# A minibinder against a fungal ferredoxin domain

The surface covered by the binder ran along the target's N-terminal strand and across a neighbouring patch of aromatic and polar side chains. The target was a 2Fe-2S ferredoxin-type domain-containing protein from Zymoseptoria tritici, and the minibinder had 94 residues. All structures and outcomes here were computed, and none was checked by experiment.

Target sequence: MLDIEDTGTAQVLFKTSNITATWLATEDLSLLELAEKAGLKPLHGCRSAMCGTCEVKVLKGQVYGPEGDKPQGILICQSRPATTEIELEL

Starting binder: QSLKDRLRWAAQNLSPDLRFLMVAAHSDDRFVMMFRDRERPGNRLAVNLERRGGRWIARLFHMPDKSASDAERADWRRRARRSIRIIVETALAQ

Predicted complex (target, then binder):
């Protein structure tokens, strides 16, 4: 028996900041945008440059988006949750 | 044959609307699949499939093309839902 939910949500813990945010598919925010909505500001002024400056380690869960250079690293400016629970080292 | 292998086969073979990208098993009861829309490749989909009690739940994480209108987004959700039901129900029935 299969139920299908079209409006996926994810709970995202920014573990270094100890801030939790709810990602909604209807808002379609990148993980970077979600972090900014939750009040995070990278101390060095994170920018839209795509040279890998948005690389963050995924501690739990999985994301849909480009991988960074480091193990478990993902580029949060272009990534979205693929599981209902996500923990990021941010 | 594992459920992961059955999901992969079904995802690869049973949907004209979706281009299969990957399946990963997080446990015997939790799987993630990723797709693109064949019709509009900027539309992307992740599916979190989880067993809860005696039921399976597929949670669809739609990632529409940035240029998609509300109507195009609704159409993508309908097509994705239809395709995922076929894929998952076929895999579960084996």
């Amino acid at each position: 028996m299969l139920d299908i939910e079209d409006t996926g949500t994810a709970q995202v813990l920014f573990k270094t900041s100890n801030i939790t945010a709810t990602w909604l598919a209807t808002e379609d925010l990148s993980l970077l945008e979600l972090a900014e909505k939750a009040g995070l500001k990278p101390l060095h002024g994170c920018r839209s440059a795509m040279c890998g400056t948005c690389e963050v380690k995924v501690l739990k869960g999985q994301v849909y988006g480009p991988e960074g250079d480091k193990p478990q690293g993902i580029l949060i400016c272009q990534s979205r949750p693929a599981t209902t629970e996500i923990e990021l080292e941010l | 044959q594992s459920l992961k292998d059955r999901l992969r086969w079904a995802a690869q073979n049973l949907s004209p609307d979706l281009r299969f990208l990957m399946v990963a098993a997080h446990s015997d009861d939790r799987f993630v699949m990723m797709f693109r829309d064949r019709e509009r490749p900027g539309n992307r989909l992740a599916v979190n499939l989880e067993r809860r009690g005696g039921r399976w739940i597929a949670r669809l994480f739609h990632m529409p093309d940035k240029s998609a209108s509300d109507a195009e987004r609704a159409d993508w959700r309908r097509r994705a839902r239809r395709s995922i039901r076929i894929i998952v129900e076929t895999a579960l029935a084996q």

At the outset, the binder's fourth strand paired with the target's N-terminal stretch, and its second helix covered target L2, I4 and D6. The binder's sheet also met target W23, Q62, Y64 and R80 to T84. Each trial mutated the best binder so far, called the baseline.

## The sheet and the patch beside W23

In trial 1, when F35→Y, N48→Q and F61→I were introduced, predicted binding improved, and all three were carried forward. The longer glutamine reached target T84 with hydrogen bonds that asparagine had not made. Isoleucine traded the phenyl ring's broad footprint for a compact seat against target W23, A82 and T83, while position 35 kept its backbone hydrogen bond to target Y64. Either of the first two effects could have helped.

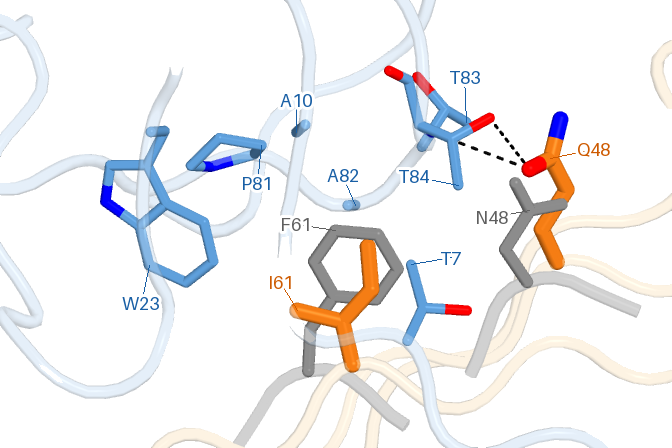
F61→I and N48→Q near target W23 and P81 to T84, with old side chains gray, new ones orange and target residues blue. Throughout, dashed lines are the polar contacts of just the one model drawn; only those that persist from model to model count as bonds in the text.

If L21→V, Q48→N and E89→L were made, as in trial 2, the binder was expected to bind about equally well, so the baseline stayed. Valine drew back from target Y64, and leucine lay against target L2 as glutamate had. Asparagine lost the bonds to target T84 but found the backbone of A82, perhaps compensating.

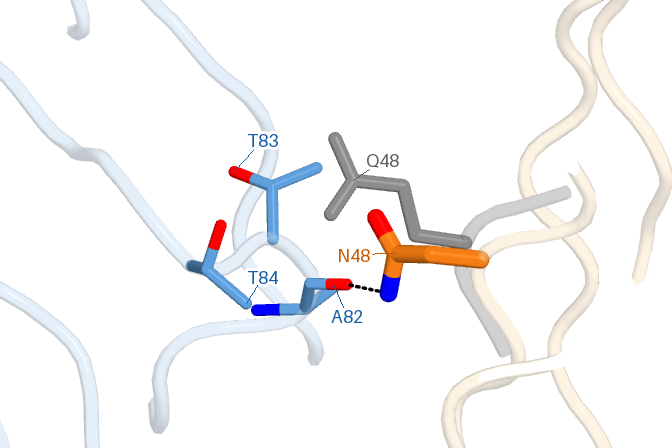
Q48→N beside target A82, T83 and T84.

Trial 3, I61→N with K66→Y: a large predicted regression from the baseline. No reliable bound arrangement emerged, so the new contacts were unknown. Plausibly, a polar amide suited target W23 poorly, though tyrosine also removed the lysine that had formed a salt bridge with target D28.

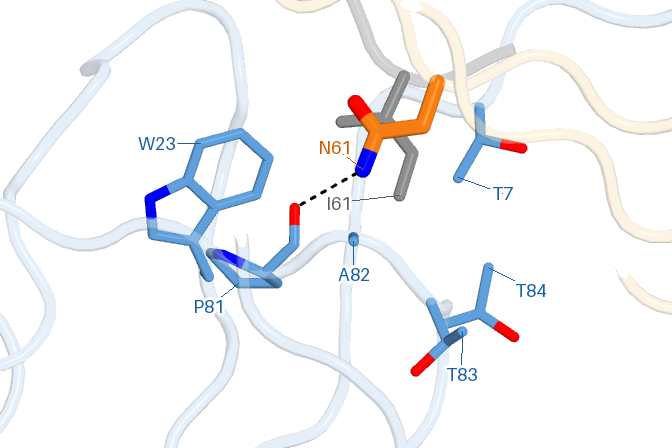
I61→N near target T7, W23 and P81 to T84.

## The N-terminal strand and its flanks

The R55→P, R81→E variant of trial 4 was predicted to bind about as well as the baseline, and was not adopted. Salt bridges to target D3 and D6 disappeared, as did the backbone bond from binder W56 to target M1. Glutamate still touched target I4. Those ion pairs seemed dispensable here, perhaps because water competes well for surface charges.

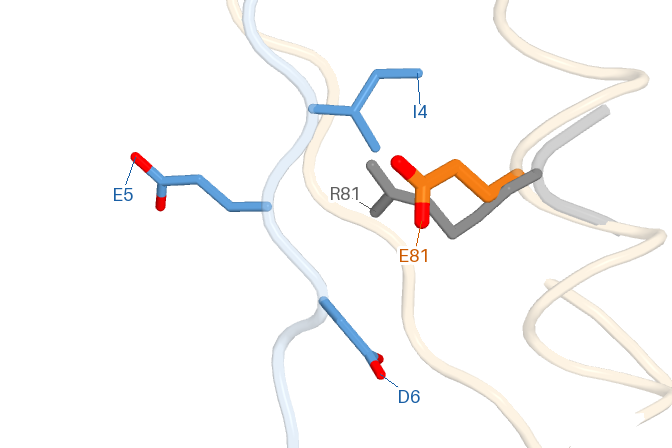
R81→E beside target I4, E5 and D6.

Introduced together in trial 5, H26→E and L60→N gave an improved predicted affinity and joined the baseline. Asparagine preserved the backbone pairing with target E5 and T7 but gave up leucine's contact with I4, which binder A58 now met. Glutamate lost histidine's hydrogen bond to target Q62. These contacts offered no clear reason for the gain.

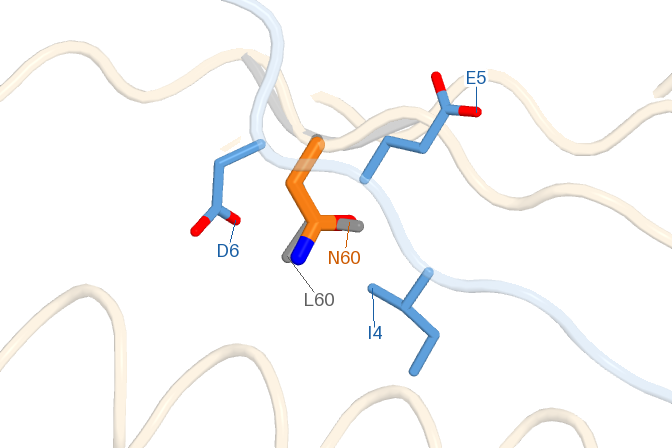
L60→N alongside target I4, E5 and D6.

Trial 6 evaluated L21→V, R52→S and W76→F, and the result was a tighter binder in the model, which became the baseline. Valine only grazed target Y64, and positions 52 and 76 had no lasting target contact before or after. Elsewhere, binder E26 gained a hydrogen bond to target Q62 and binder V32 reached target A82, suggesting an indirect adjustment of the fit.

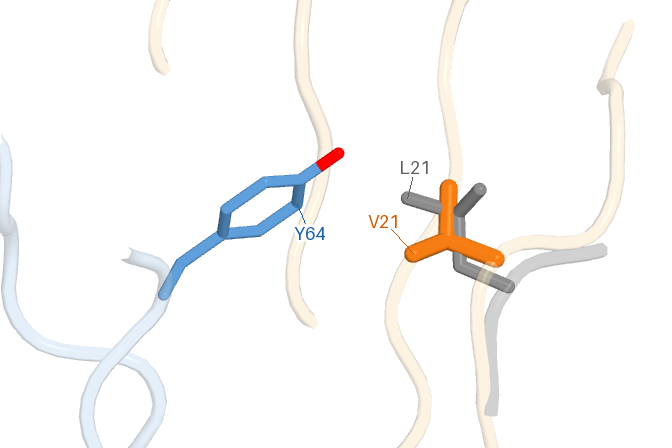
L21→V near target Y64.

When R81→L and L92→D entered in trial 7, predicted binding weakened sharply, and both were dropped. Leucine stayed against target I4 but lost arginine's hydrogen bond there and its salt bridge to D6, which binder R77 took over. Since losing that bridge had been tolerated in trial 4, the aspartate was also suspect: although away from the target, it might have unsettled the second helix.

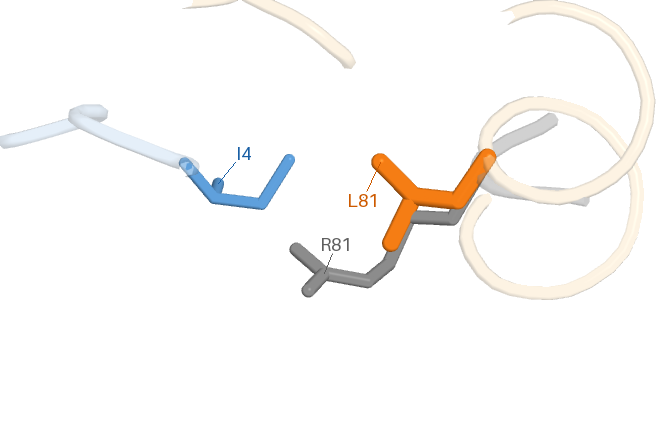
R81→L near target I4, with the old binder laid onto the new pose.

## Around Y64

With M34→Y, N60→L and P64→I made in trial 8, the binder was expected to bind far worse, and the baseline held. Tyrosine met target Y64 as methionine had, and leucine regained target I4, while isoleucine lost proline's faint contact with target A25 and D28. Binder Y35 and M63 both let go of target Y64, so the bulkier ring may have disturbed its surroundings.

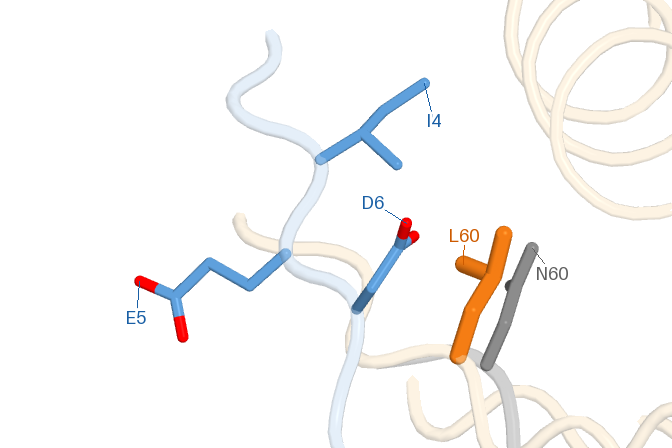
N60→L alongside target I4, E5 and D6.

Trial 9, E26→H with R44→L: a steep predicted regression, also set aside. Histidine kept the hydrogen bond to target Q62. Leucine still touched target Y64 and removed a positive charge near target R80, which might have seemed helpful. Yet binder Y35 and M63 again lost their hold on target Y64, hinting that arginine had helped organise this region.

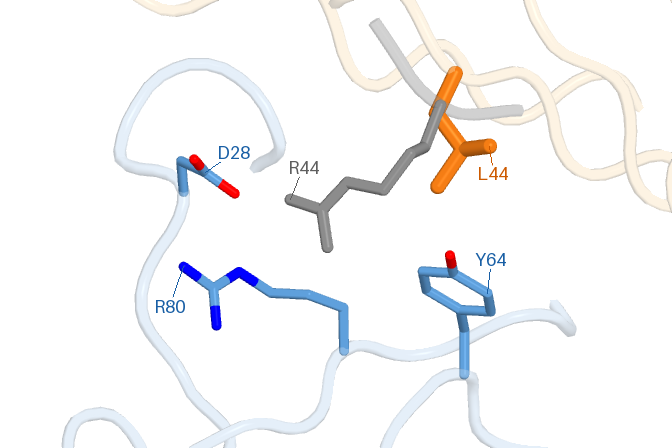
R44→L among target D28, Y64 and R80.

## Along the paired strands

The A11→G, D37→E, E89→L variant of trial 10 was predicted to bind more tightly, and became the baseline. Positions 11 and 37 stayed clear of the target. Leucine offered target L2 a nonpolar partner in place of an acid, and binder I84 gained contact with target I4. That chemistry looked suitable, but E89→L had also appeared in the neutral trial 2, so the credit remained uncertain.

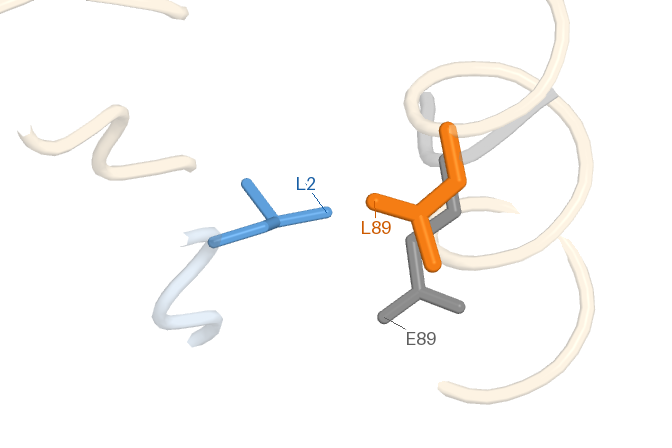
E89→L beside target L2.

Introduced in trial 11, I57→N, I61→V and R81→L gave a severely compromised predicted affinity and were discarded. Position 57 remained at the fringe of the contact. Valine, one carbon shorter, retained target W23 but lost A82 and T83, possibly leaving that patch underfilled. Leucine at 81 lost both target I4 and the salt bridge to D6.

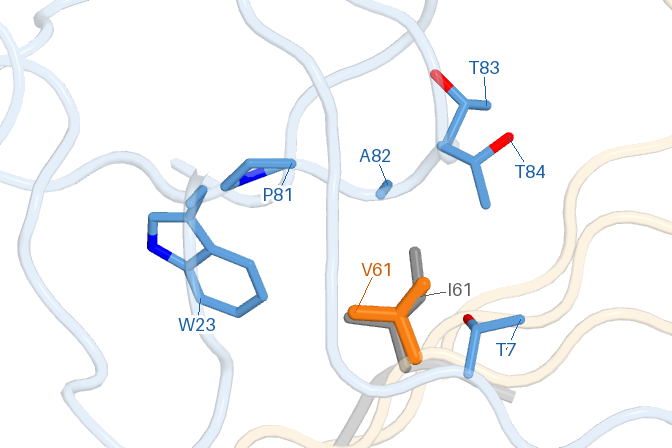
I61→V near target T7, W23 and P81 to T84.

Trial 12 evaluated W56→V, R81→D and R85→I, yielding a far looser predicted binder that was not kept. Valine preserved the strand pairing, and both it and isoleucine touched target L2. However, position 85 lost its hydrogen bond to that residue's backbone, and aspartate put a negative charge near target D6. Repulsion may have contributed, although glutamate at 81 had been tolerated earlier.

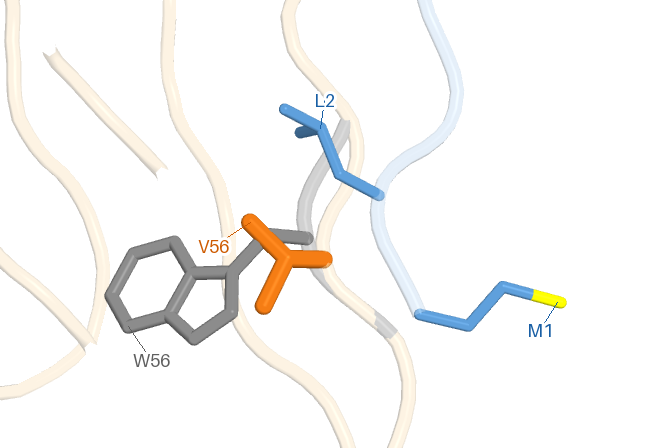
W56→V beside target M1 and L2.

When Q48→A and R59→E were introduced in trial 13, modelled binding weakened greatly, leaving the baseline in place. Alanine could not bond to the backbone of target T84 and scarcely reached T83. Glutamate turned a salt bridge with target E5 into a meeting of like charges. Both were plausible costs, and the trial could not separate them.

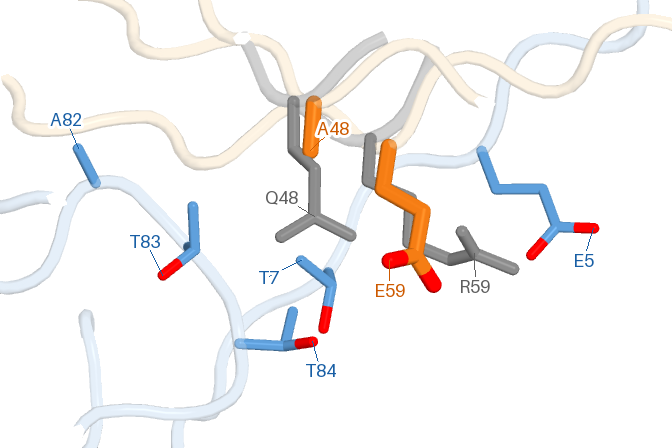
R59→E and Q48→A near target E5, T7 and A82 to T84.

## Across the face of the sheet

If Q48→H, R73→L and R81→L were made, as in trial 14, the binder was expected to bind much worse, so none was retained. Histidine touched target T83 without glutamine's bond to T84, and position 73 lost a glancing contact with target T26. Leucine at 81 kept target I4 but left D6, and binder Y35 lost its bond to target Y64. The loss of several polar links together may have mattered.

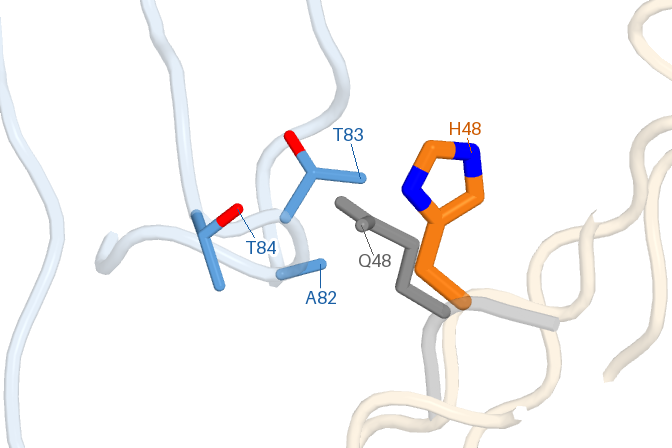
Q48→H beside target A82, T83 and T84.

Trial 15, M34→K with R77→T: a large predicted regression, and the baseline stood. Lysine stayed against target Y64 and added a hydrogen bond to the V63 backbone, while threonine still touched target D6. The direct contacts explained little, though partly burying a charge where methionine had been might have cost more than the new bond returned.

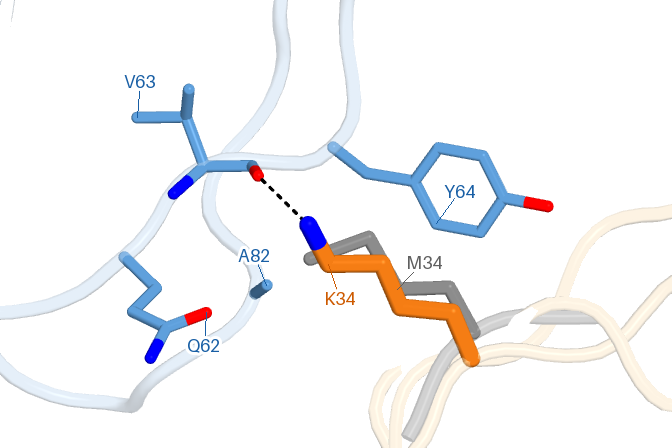
M34→K among target Q62, V63, Y64 and A82.

The I61→M, R85→E variant of trial 16 was predicted to bind less tightly and was rejected. Methionine kept target W23 and A82 and spread to T7, P81 and T84, but left T83. Glutamate remained against target I4 without arginine's bond to the L2 backbone. Either that missing bond or a poorer fit of the flexible methionine could have been responsible.

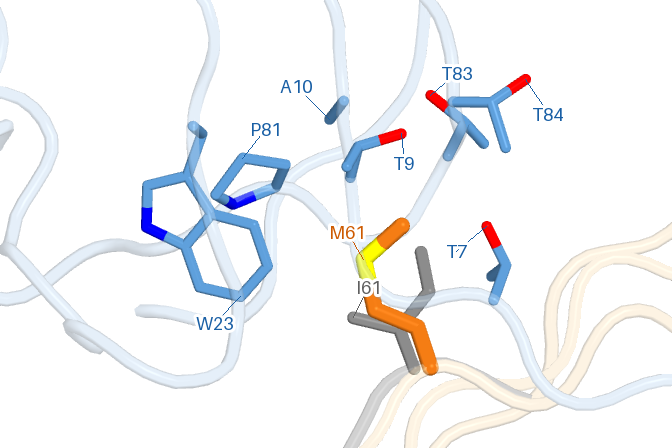
I61→M near target T7, T9, W23, P81, T83 and T84.

Introduced in trial 17, V32→L, R59→W and N60→H gave a much poorer predicted affinity and were abandoned. The model could not place the binder with confidence. Valine had nestled against target Q62, A82 and T83, arginine had paired with target E5, and asparagine had sat within the strand pairing. Three bulky replacements may have crowded the interface, besides removing the salt bridge.

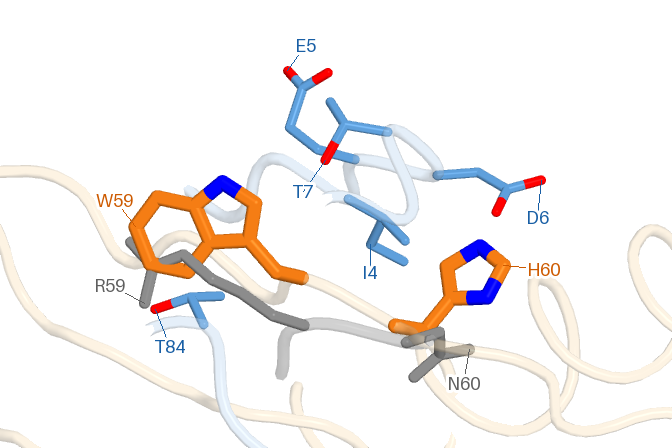
N60→H and R59→W near target I4 to T7 and T84.

Trial 18 evaluated A24→L, I61→L and L89→I, and the result was a looser predicted binder, so the baseline remained. Leucine at 24 pressed against target Q62, which lost its bond to binder E26. Leucine at 61 reached target T7 to T9 and P81 but left T83, and isoleucine at 89 mostly withdrew from target L2. Binder Y35 also lost its bond to target Y64. The added contacts apparently did not repay those displaced.

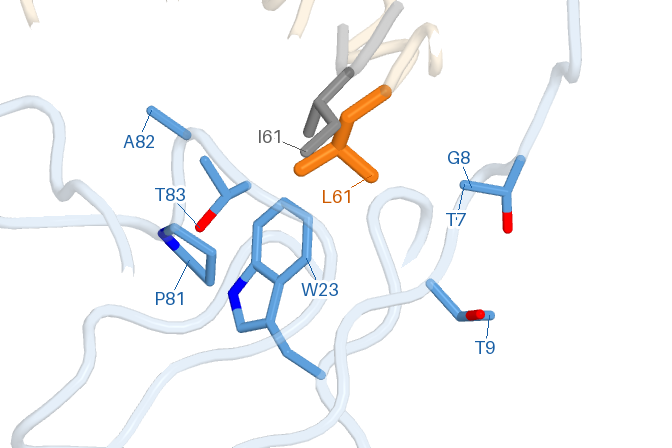
I61→L near target T7 to T9, W23 and P81 to T83.

## The whole interface

The best design came from trial 10 and carried the mutations of trials 1, 5, 6 and 10. It was predicted to bind far better than the start, with a confidently modelled interface.

Final binder: QSLKDRLRWAGQNLSPDLRFVMVAAESDDRFVMMYRERERPGNRLAVQLERSGGRWIARNIHMPDKSASDAERADFRRRARRSIRIIVLTALAQ

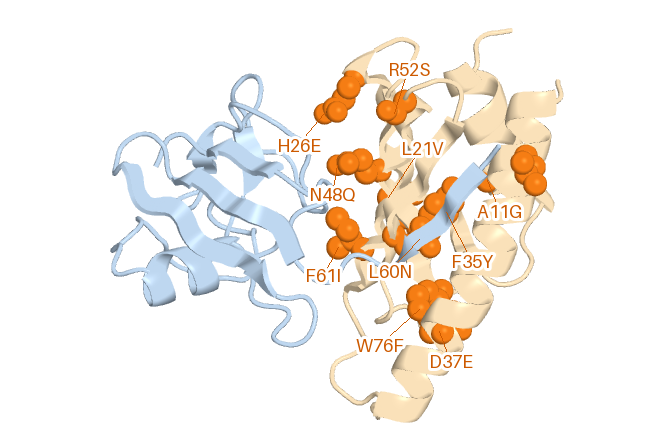
The final complex, with the target pale blue, the binder pale orange and side chains that differ from the start as orange spheres.

What the predictions favored was a binder strand pairing through positions 56, 58 and 60 with the backbone of target M1, D3, E5 and T7. Beside it, nonpolar binder residues I84, V88 and L89 covered target I4 and L2. Arginines at 59, 81 and 85 served target E5, D6 and the L2 backbone, although the charge at 81 was not always needed.

On the adjoining patch, the predictions favored isoleucine at binder position 61 against target W23, A82 and T83, a compact valine at 32, and an amide at 48 able to bond to the target's backbone. Target Y64 was best held by binder M34, R44 and M63 together with the backbone of Y35, and target Q62 had a hydrogen-bonding partner at binder position 26.

The predictions argued against an acid facing target E5, replacing the binder's I61, and disturbing the residues around target Y64. Because mutations always came in groups, these preferences remained inferences, and a wider footprint alone was no guarantee of better predicted binding.